Mutating an antibody Fv against an anti-sigma factor antagonist

The target was an anti-sigma factor antagonist from Clostridiaceae.

Target sequence: MIIETYIQEHIKIVKISGEVNFENYREFGEGLMRSIKGSHNILLDLEGLTYLNSMGLSCIVKAYAFVKKDKRDFKLCALKEPIKKLFTITKLDKMIALYETLEDARSAYKK

Starting antibody Fv: VH: QVQLQQPGAELVQPGTSVRLSCKASGYTFNNYNIHWVKQRPGQGLEWIGEILPLFDFENYNEKFKTKATLTVDKSSSTAYMQLSSLTSEDSAVYYCTRDQIGSAAFLYWGQGTLVTVSA VL: DIQMTQSPASLSASVGETVTITCRASGNIGSDLAWYQQKQGKSPQLLVYNANNLADGVPSRFSGSESGTQYSLKINSLQPEDFGSYYCQHTSKLPYTFGSGTKLELK

The two are predicted to dock like this:
Amino acid sequence: MIIETYIQEHIKIVKISGEVNFENYREFGEGLMRSIKGSHNILLDLEGLTYLNSMGLSCIVKAYAFVKKDKRDFKLCALKEPIKKLFTITKLDKMIALYETLEDARSAYKK
Amino acid sequence: QVQLQQPGAELVQPGTSVRLSCKASGYTFNNYNIHWVKQRPGQGLEWIGEILPLFDFENYNEKFKTKATLTVDKSSSTAYMQLSSLTSEDSAVYYCTRDQIGSAAFLYWGQGTLVTVSA
Amino acid sequence: DIQMTQSPASLSASVGETVTITCRASGNIGSDLAWYQQKQGKSPQLLVYNANNLADGVPSRFSGSESGTQYSLKINSLQPEDFGSYYCQHTSKLPYTFGSGTKLELK
């Protein structure tokens, strides 16, 4: 699993690729927490994420809680259908903003 | 047979705190969210907030953010709500309720705890 | 926050009549609308979820519908046990908000 970050128009985009599983979820959680530090609103781009288990899902919830406590926005985009189903089954889609595309999410951030 | 068991009543003093319990049974506690709802006598329903046991995470209606604190004890399958700095405005029935698969609607309800704040 | 405007606030009807209660959402909630019945002194009970799905054990004389941001609960051939209060609630995004309620009374 790979985490890449870049800033575009005052938003920190955190791109996640590969699989988050039992073997690597701790590394994923630590890398994700490092990626969301700072003062930028956060957009997780999950286009490259092909597998996510409940431990990886918990890592994302922790990141959301940290960013929300820091009074910054936290949005997700480009979830593949199996990943999106995890959010809808757990009702996380009711509390975390999900967008179909990167551009939809960026439009939601515009003032 | 999903059940949410709540004490029937609490009589409390103004300015104090009270912790209301909601003991869940008949299902896997961590798999569903517990919500709390306030109803003043003769009035409608207000959503206070929710707790997600799977994630140790809670969400609040902004109106109740400083009034209510939601917690769980997973080992006893029990949810709690603490109400702080009690006033007469807090006198109400407080329900715990659980959502369902396929919808965030509230399928199972406790019988409610009547909180009376006496002068 | 999305507000639910429920009407009427009260309604008198006779057994055997057909009644309709409505809720209007202040924003787009799709089908994320529930209806509850509450009898005096009792907990609310789920009647309808996802706008038009009957909860298990709810009689078929109850039905829910949606049109745009307007949602209706219809009760055909009203029975004595149907008197009480009715609430809509959206579950689209937090916070989940309820309508103000409709008290259905025997005429």

All structures and binding outcomes described here were estimated by computation, and none was measured.

The first design changed L:Tyr96 to Phe in CDR-L3 (H: and L: mark the heavy and light chains, each numbered sequentially, and target residues carry no prefix). Predicted affinity increased over that of the starting antibody. Either ring lay against the target's Lys94, so that contact did not need the tyrosine hydroxyl. Nearby, L:Lys93 lost its hydrogen bond to the Asp93 backbone and its packing against Lys94, which left the gain without an evident cause in the contacts. The mutation was carried forward.

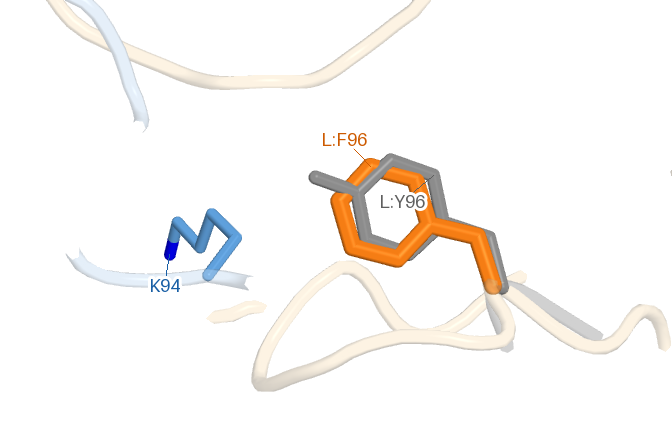
L:Tyr96 to Phe beside Lys94, with the old side chain in gray, the new one in orange and the target in blue. Here and below, any dashes link polar atoms that lie close in one sampled model; the discussion ignores those that don't recur across predictions.

The next design changed H:Leu54 to Arg in CDR-H2. The calculation suggested much poorer binding than for the best design so far. The leucine had only grazed Thr90, and the arginine brushed Ser54 and Thr90 without forming a salt bridge or hydrogen bond. So small a change in contacts did not explain so large a loss. The design was set aside.

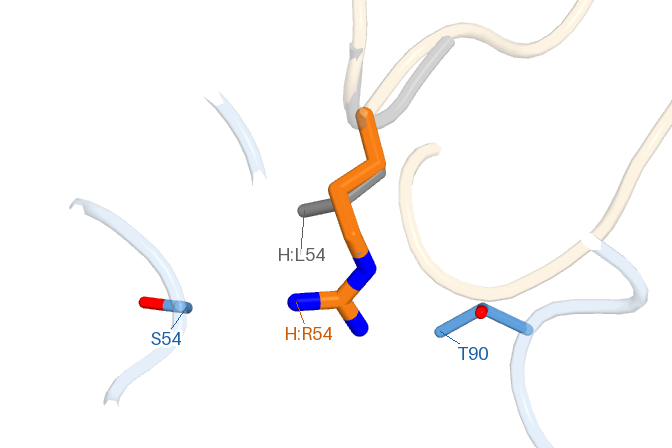
H:Leu54 to Arg, with the target's Ser54 and Thr90.

Four mutations were then combined: H:Phe57 to Leu, H:Ala104 to Val, L:Ser92 to Leu and L:Leu94 to Ala. Relative to the best design so far, they made the antibody a far poorer predicted binder, and it could not be placed reliably on the target. Beforehand, H:Phe57 in CDR-H2 had covered a helical surface formed by Val61, Tyr64, Ala65 and Met95. L:Leu94 in CDR-L3 had rested against Met95 and shared a main-chain hydrogen bond with Lys94, while the other two residues made only light contact. Shrinking the hydrophobic side chains around Met95 was a plausible cause, although no single mutation could be blamed. None was kept.

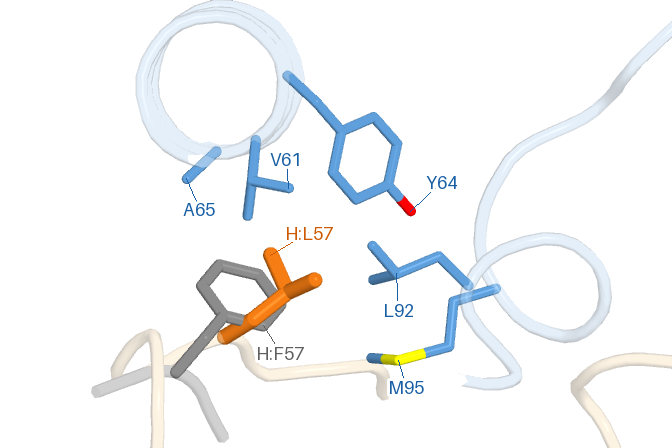
H:Phe57 to Leu, with the target's Val61, Tyr64, Ala65, Leu92 and Met95.

Another design brought together H:Leu54 to Arg, H:Gln100 to Ala, H:Ile101 to Glu and L:Ser92 to Glu. Computed affinity rose above that of the best design so far. In CDR-H3, H:Ala100 preserved the backbone hydrogen bond to Lys91, which evidently did not require the glutamine side chain. H:Glu101 came into light contact with Lys91, where the isoleucine had made no lasting contact with the target. L:Glu92 stayed at the fringe of Lys94, H:Ala104 now packed against that lysine, and H:Arg54 merely skimmed Ser54.

Carboxylates near the two lysines may have improved the electrostatic match, since opposite charges attract even without a close salt bridge. The credit nevertheless belonged to the set, which included an arginine that had been unfavorable alone. All four mutations were carried forward.

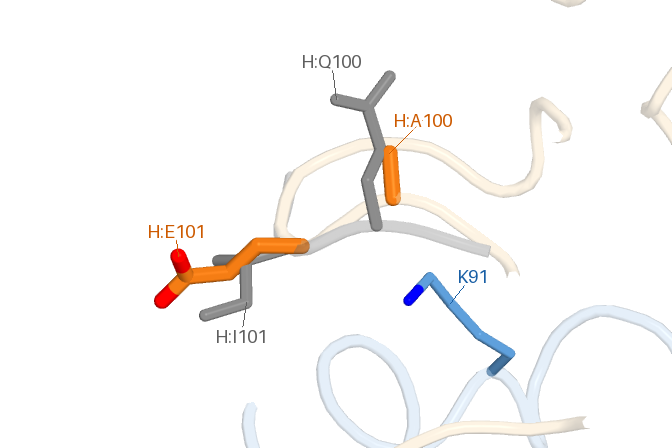
H:Gln100 to Ala and H:Ile101 to Glu, with the target's Lys91.

In CDR-L3, L:Thr91 was next changed to Val. Modelling suggested essentially unchanged binding. Valine resembles threonine in shape, with a methyl group in place of the hydroxyl, and both residues made the backbone hydrogen bond to Lys94. The hydroxyl therefore seemed to contribute little. The best design so far retained its threonine.

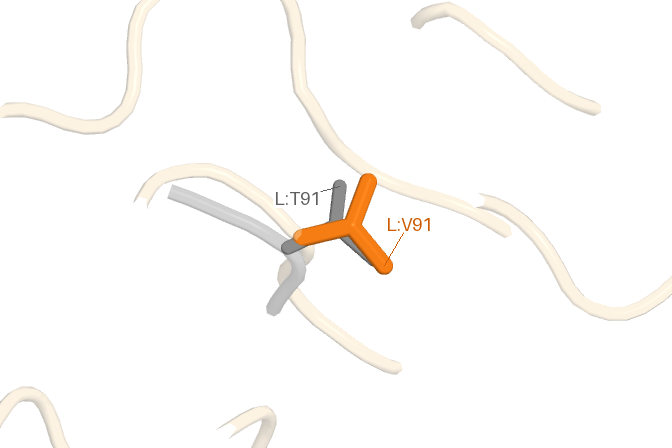
L:Thr91 to Val, with no target residue near enough to be drawn.

The following design changed H:Leu52 to Arg, H:Arg54 back to Leu, H:Phe57 to Trp and L:Lys93 to Arg. It was predicted to be a much poorer binder than the best design so far. Where H:Leu52 had lightly touched Leu92 and Met95, the arginine hydrogen-bonded to the backbone of Thr90 and Lys91 and lay against Met95. H:Trp57 kept Tyr64 and Met95 but exchanged Ala65 for Val61, and H:Leu54 grazed Thr90. L:Arg93 traded packing against Lys94 for glancing contacts from Asp93 to Ala97.

The antibody also shifted on the target, and H:Asn59 lost its hydrogen bond to Lys68. The bulkier side chains may have disturbed the overall fit by more than the new hydrogen bonds could repay. The combination was dropped.

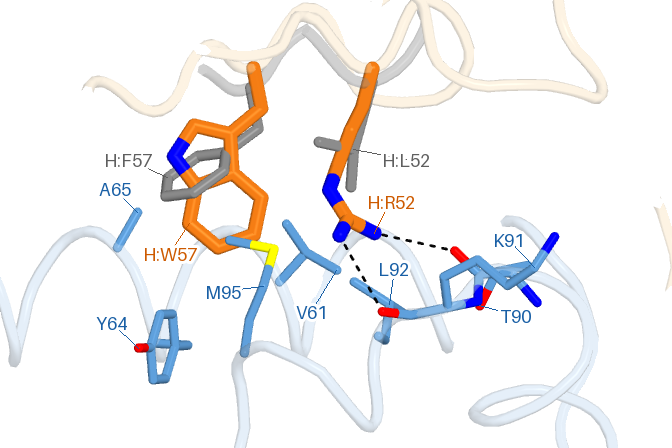
H:Phe57 to Trp and H:Leu52 to Arg, with the target's Val61, Tyr64, Ala65, Thr90, Lys91, Leu92 and Met95.

H:Ala104 in CDR-H3 was then changed to Asp. Predicted affinity fell sharply from that of the best design so far. The alanine had fitted against Lys94, whereas the aspartate gave no dependable model of the complex. An acid beside a lysine can look attractive, but a carboxylate is larger than a methyl group and costly to strip of water. The site probably suited a small nonpolar residue, and the alanine stayed.

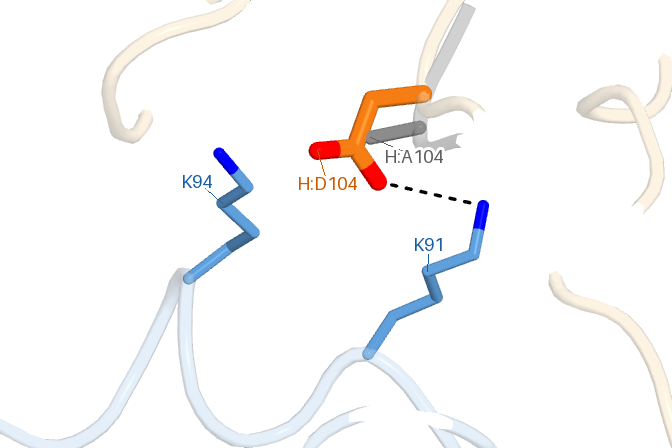
H:Ala104 to Asp, with the target's Lys91 and Lys94.

The next design paired H:Phe55 to Trp with L:Glu92 to Asn. Its evaluation suggested poorer predicted binding than for the best design so far. H:Phe55 in CDR-H2 had nestled among the helical residues Leu57, Ser58, Val61, Thr90 and Leu92. Tryptophan kept this packing except at Thr90, and L:Asn92 remained as peripheral to Lys94 as the glutamate had been. New packing of H:Leu52 against Met95 and H:Asp99 against Lys91 did not make up the difference. A less exact fit of the larger ring, the loss of a negative charge, or both could have been responsible. Neither mutation was retained.

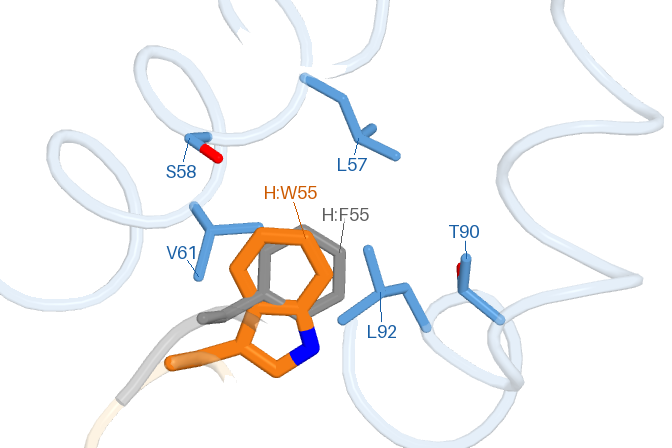
H:Phe55 to Trp, with the target's Leu57, Ser58, Val61, Thr90 and Leu92.

H:Asp99 in CDR-H3 was changed to Ile. Against the best design so far, this made the antibody a far poorer binder in the prediction. The aspartate had formed a salt bridge with Lys91, in a loop of the target, and with isoleucine the binding arrangement became uncertain. A hydrocarbon side chain cannot balance the charge of a lysine, so the result pointed to this ion pair as an anchor of the interface. The aspartate was kept.

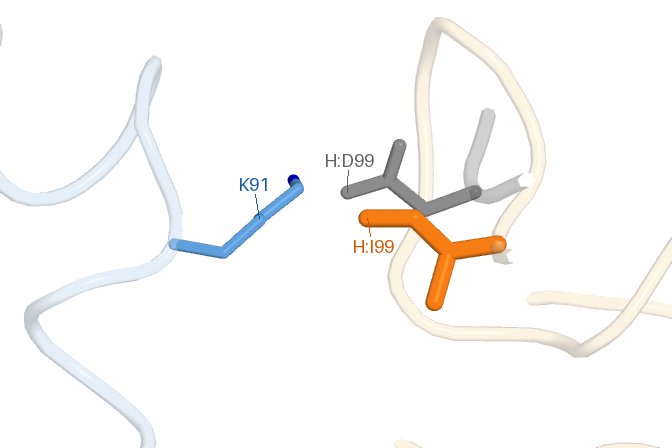
H:Asp99 to Ile, with the target's Lys91.

Two CDR-H2 mutations followed, H:Pro53 to Leu and H:Phe57 to Tyr. Modelled affinity increased relative to the best design so far. Neither proline nor leucine at H:53 made steady contact with the target, and tyrosine covered Tyr64, Ala65 and Met95 as phenylalanine had. The differences appeared in their neighbors: H:Leu52 settled against Met95 and H:Arg54 against Thr90, while H:Asn59 gave up its hydrogen bond to Lys68. Replacing the rigid proline may have let the loop seat more closely, but its effect could not be separated from that of the added hydroxyl. Both mutations were carried forward.

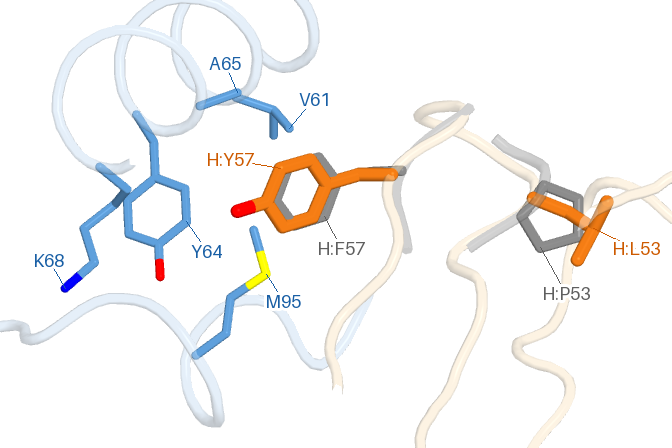
H:Phe57 to Tyr and H:Pro53 to Leu, with the target's Val61, Tyr64, Ala65, Lys68 and Met95.

L:Glu92 was next changed to Gln. The computation indicated about the same binding as for the best design so far. Glutamate had made only slight contact with Lys94, and glutamine brushed both Asp93 and Lys94. Because the mutation removed the charge while preserving the size, a negative charge at this edge position appeared dispensable in this setting. The glutamate remained in place.

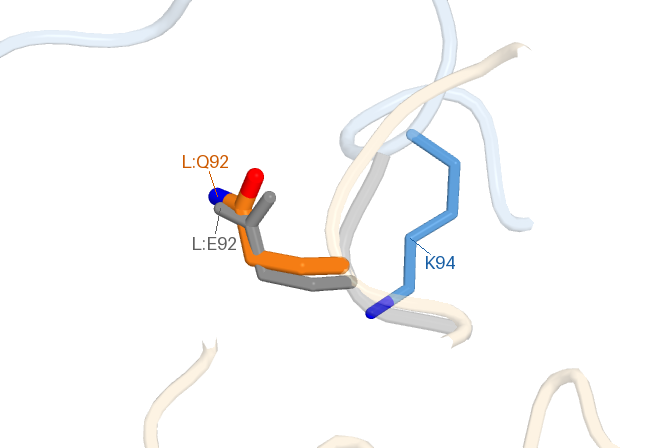
L:Glu92 to Gln, with the target's Lys94.

Another design changed H:Tyr57 to Ala. The resulting antibody was expected to bind far more weakly than the best design so far. The packing against Tyr64, Ala65 and Met95 disappeared, leaving a methyl group that scarcely reached Val61. The hydrogen bond from H:Asn59 to Lys68 returned without rescuing the design, which implied that covering this helical surface mattered more than that polar contact. The tyrosine was retained.

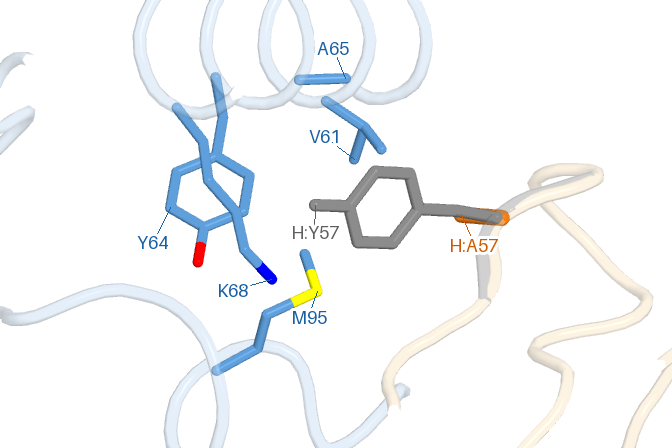
H:Tyr57 to Ala, with the target's Val61, Tyr64, Ala65, Lys68 and Met95.

H:Leu52 to Tyr was then combined with H:Tyr57 to Met. Predicted affinity decreased from that of the best design so far. Methionine reached the same residues as the ring it replaced. H:Tyr52 gave up the leucine's packing against Met95, lying instead against Leu92 and hydrogen-bonding to the Thr90 backbone. Elsewhere, H:Asp99 gained packing against Lys91, and H:Phe55 lost its packing against Thr90. The flexible methionine may have been an imperfect substitute for a flat ring, or the new tyrosine may have crowded H:Phe55. The pair was discarded.

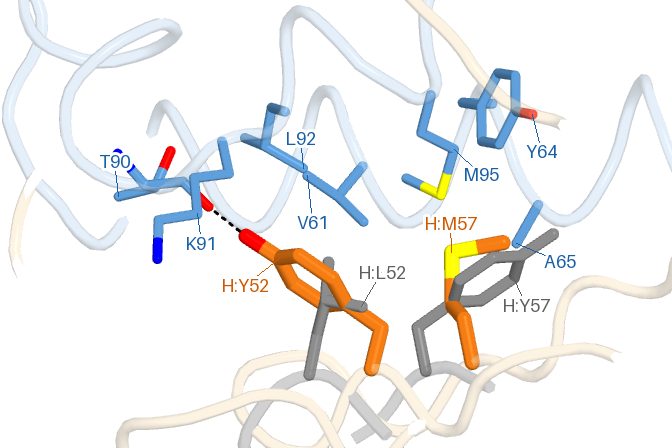
H:Tyr57 to Met and H:Leu52 to Tyr, with the target's Val61, Tyr64, Ala65, Thr90, Lys91, Leu92 and Met95.

H:Phe55 was changed to Asn. The prediction was for much poorer binding than with the best design so far. The phenyl ring had spanned Leu57, Ser58, Val61, Thr90 and Leu92, and no trustworthy complex emerged without it. A small polar amide presumably could neither fill this largely hydrophobic site nor recover the cost of leaving water. The phenylalanine stayed.

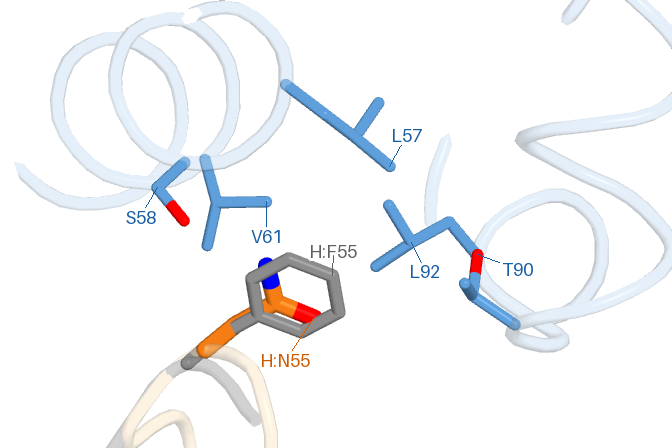
H:Phe55 to Asn, superimposed on the earlier design's pose, with the target's Leu57, Ser58, Val61, Thr90 and Leu92.

A further design changed H:Asn33 to Tyr, H:Leu52 to Met, H:Tyr57 to Phe and H:Ser103 to Pro. It was computed to be a far poorer binder than the best design so far, with a position too uncertain for new contacts to be assigned. H:Asn33 in CDR-H1 had lain at the margin of Thr90 and Lys91, the two CDR-H2 residues had packed around Met95, and H:Ser103 in CDR-H3 had made a backbone hydrogen bond to Lys91. Proline restricts the backbone and lacks an amide hydrogen, so it may have disrupted that bond, and tyrosine may have been too large at H:33. Phenylalanine at H:57 had been accommodated earlier and was a less likely cause, but the effects were not isolated. None of these mutations was kept.

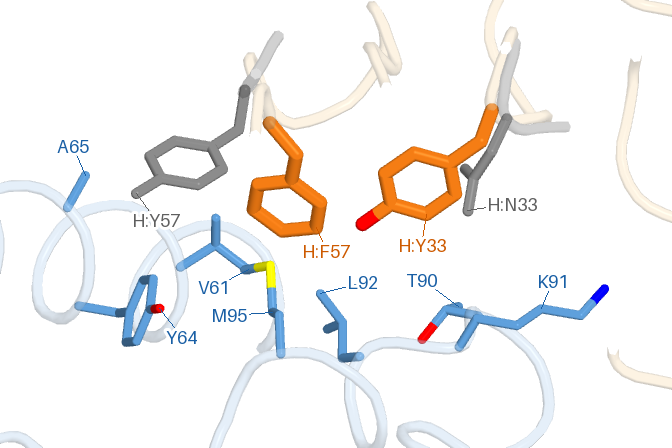
H:Tyr57 to Phe and H:Asn33 to Tyr, superimposed on the earlier design's pose, with the target's Val61, Tyr64, Ala65, Thr90, Lys91, Leu92 and Met95.

The best design overall carried H:Pro53 to Leu, H:Leu54 to Arg, H:Phe57 to Tyr, H:Gln100 to Ala, H:Ile101 to Glu, L:Ser92 to Glu and L:Tyr96 to Phe. It was predicted to bind far better than the starting antibody, and its interface was modelled with confidence.

Final design: VH: QVQLQQPGAELVQPGTSVRLSCKASGYTFNNYNIHWVKQRPGQGLEWIGEILLRFDYENYNEKFKTKATLTVDKSSSTAYMQLSSLTSEDSAVYYCTRDAEGSAAFLYWGQGTLVTVSA VL: DIQMTQSPASLSASVGETVTITCRASGNIGSDLAWYQQKQGKSPQLLVYNANNLADGVPSRFSGSESGTQYSLKINSLQPEDFGSYYCQHTEKLPFTFGSGTKLELK

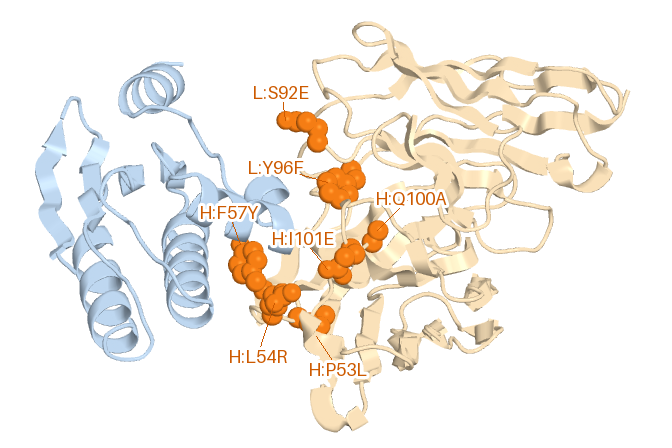
The whole final complex, with the target in pale blue, the antibody in pale orange and the side chains that differ from the start as orange spheres.

The predictions favored a binder that covered the target's hydrophobic helical surface while holding Lys91 and Lys94. The cover came from phenylalanine at H:55, an aromatic ring at H:57 (tyrosine in the best design), and leucines at H:52 and L:94 against Met95. Lys91 was met by the carboxylate of H:Asp99 and by backbone hydrogen bonds from H:Ala100, H:Glu101 and H:Ser103. Lys94 was held by a salt bridge with L:Asp32, backbone hydrogen bonds from L:Thr91 and L:Leu94, and packing from L:Lys93, L:Phe96 and the small H:Ala104.

Conservative changes were tolerated at L:91 and L:92. The predictions disfavored replacing either CDR-H2 ring with a small residue, exchanging the acid at H:99 for a hydrophobic side chain, or putting an acid at H:104. Larger residues at H:33 and H:52, tryptophan at H:55 or H:57, and proline at H:103 appeared only in unfavorable combinations, so the case against each was less certain. On the whole, they favored preserving the ring packing and lysine pairing over adding hydrogen bonds at the expense of fit.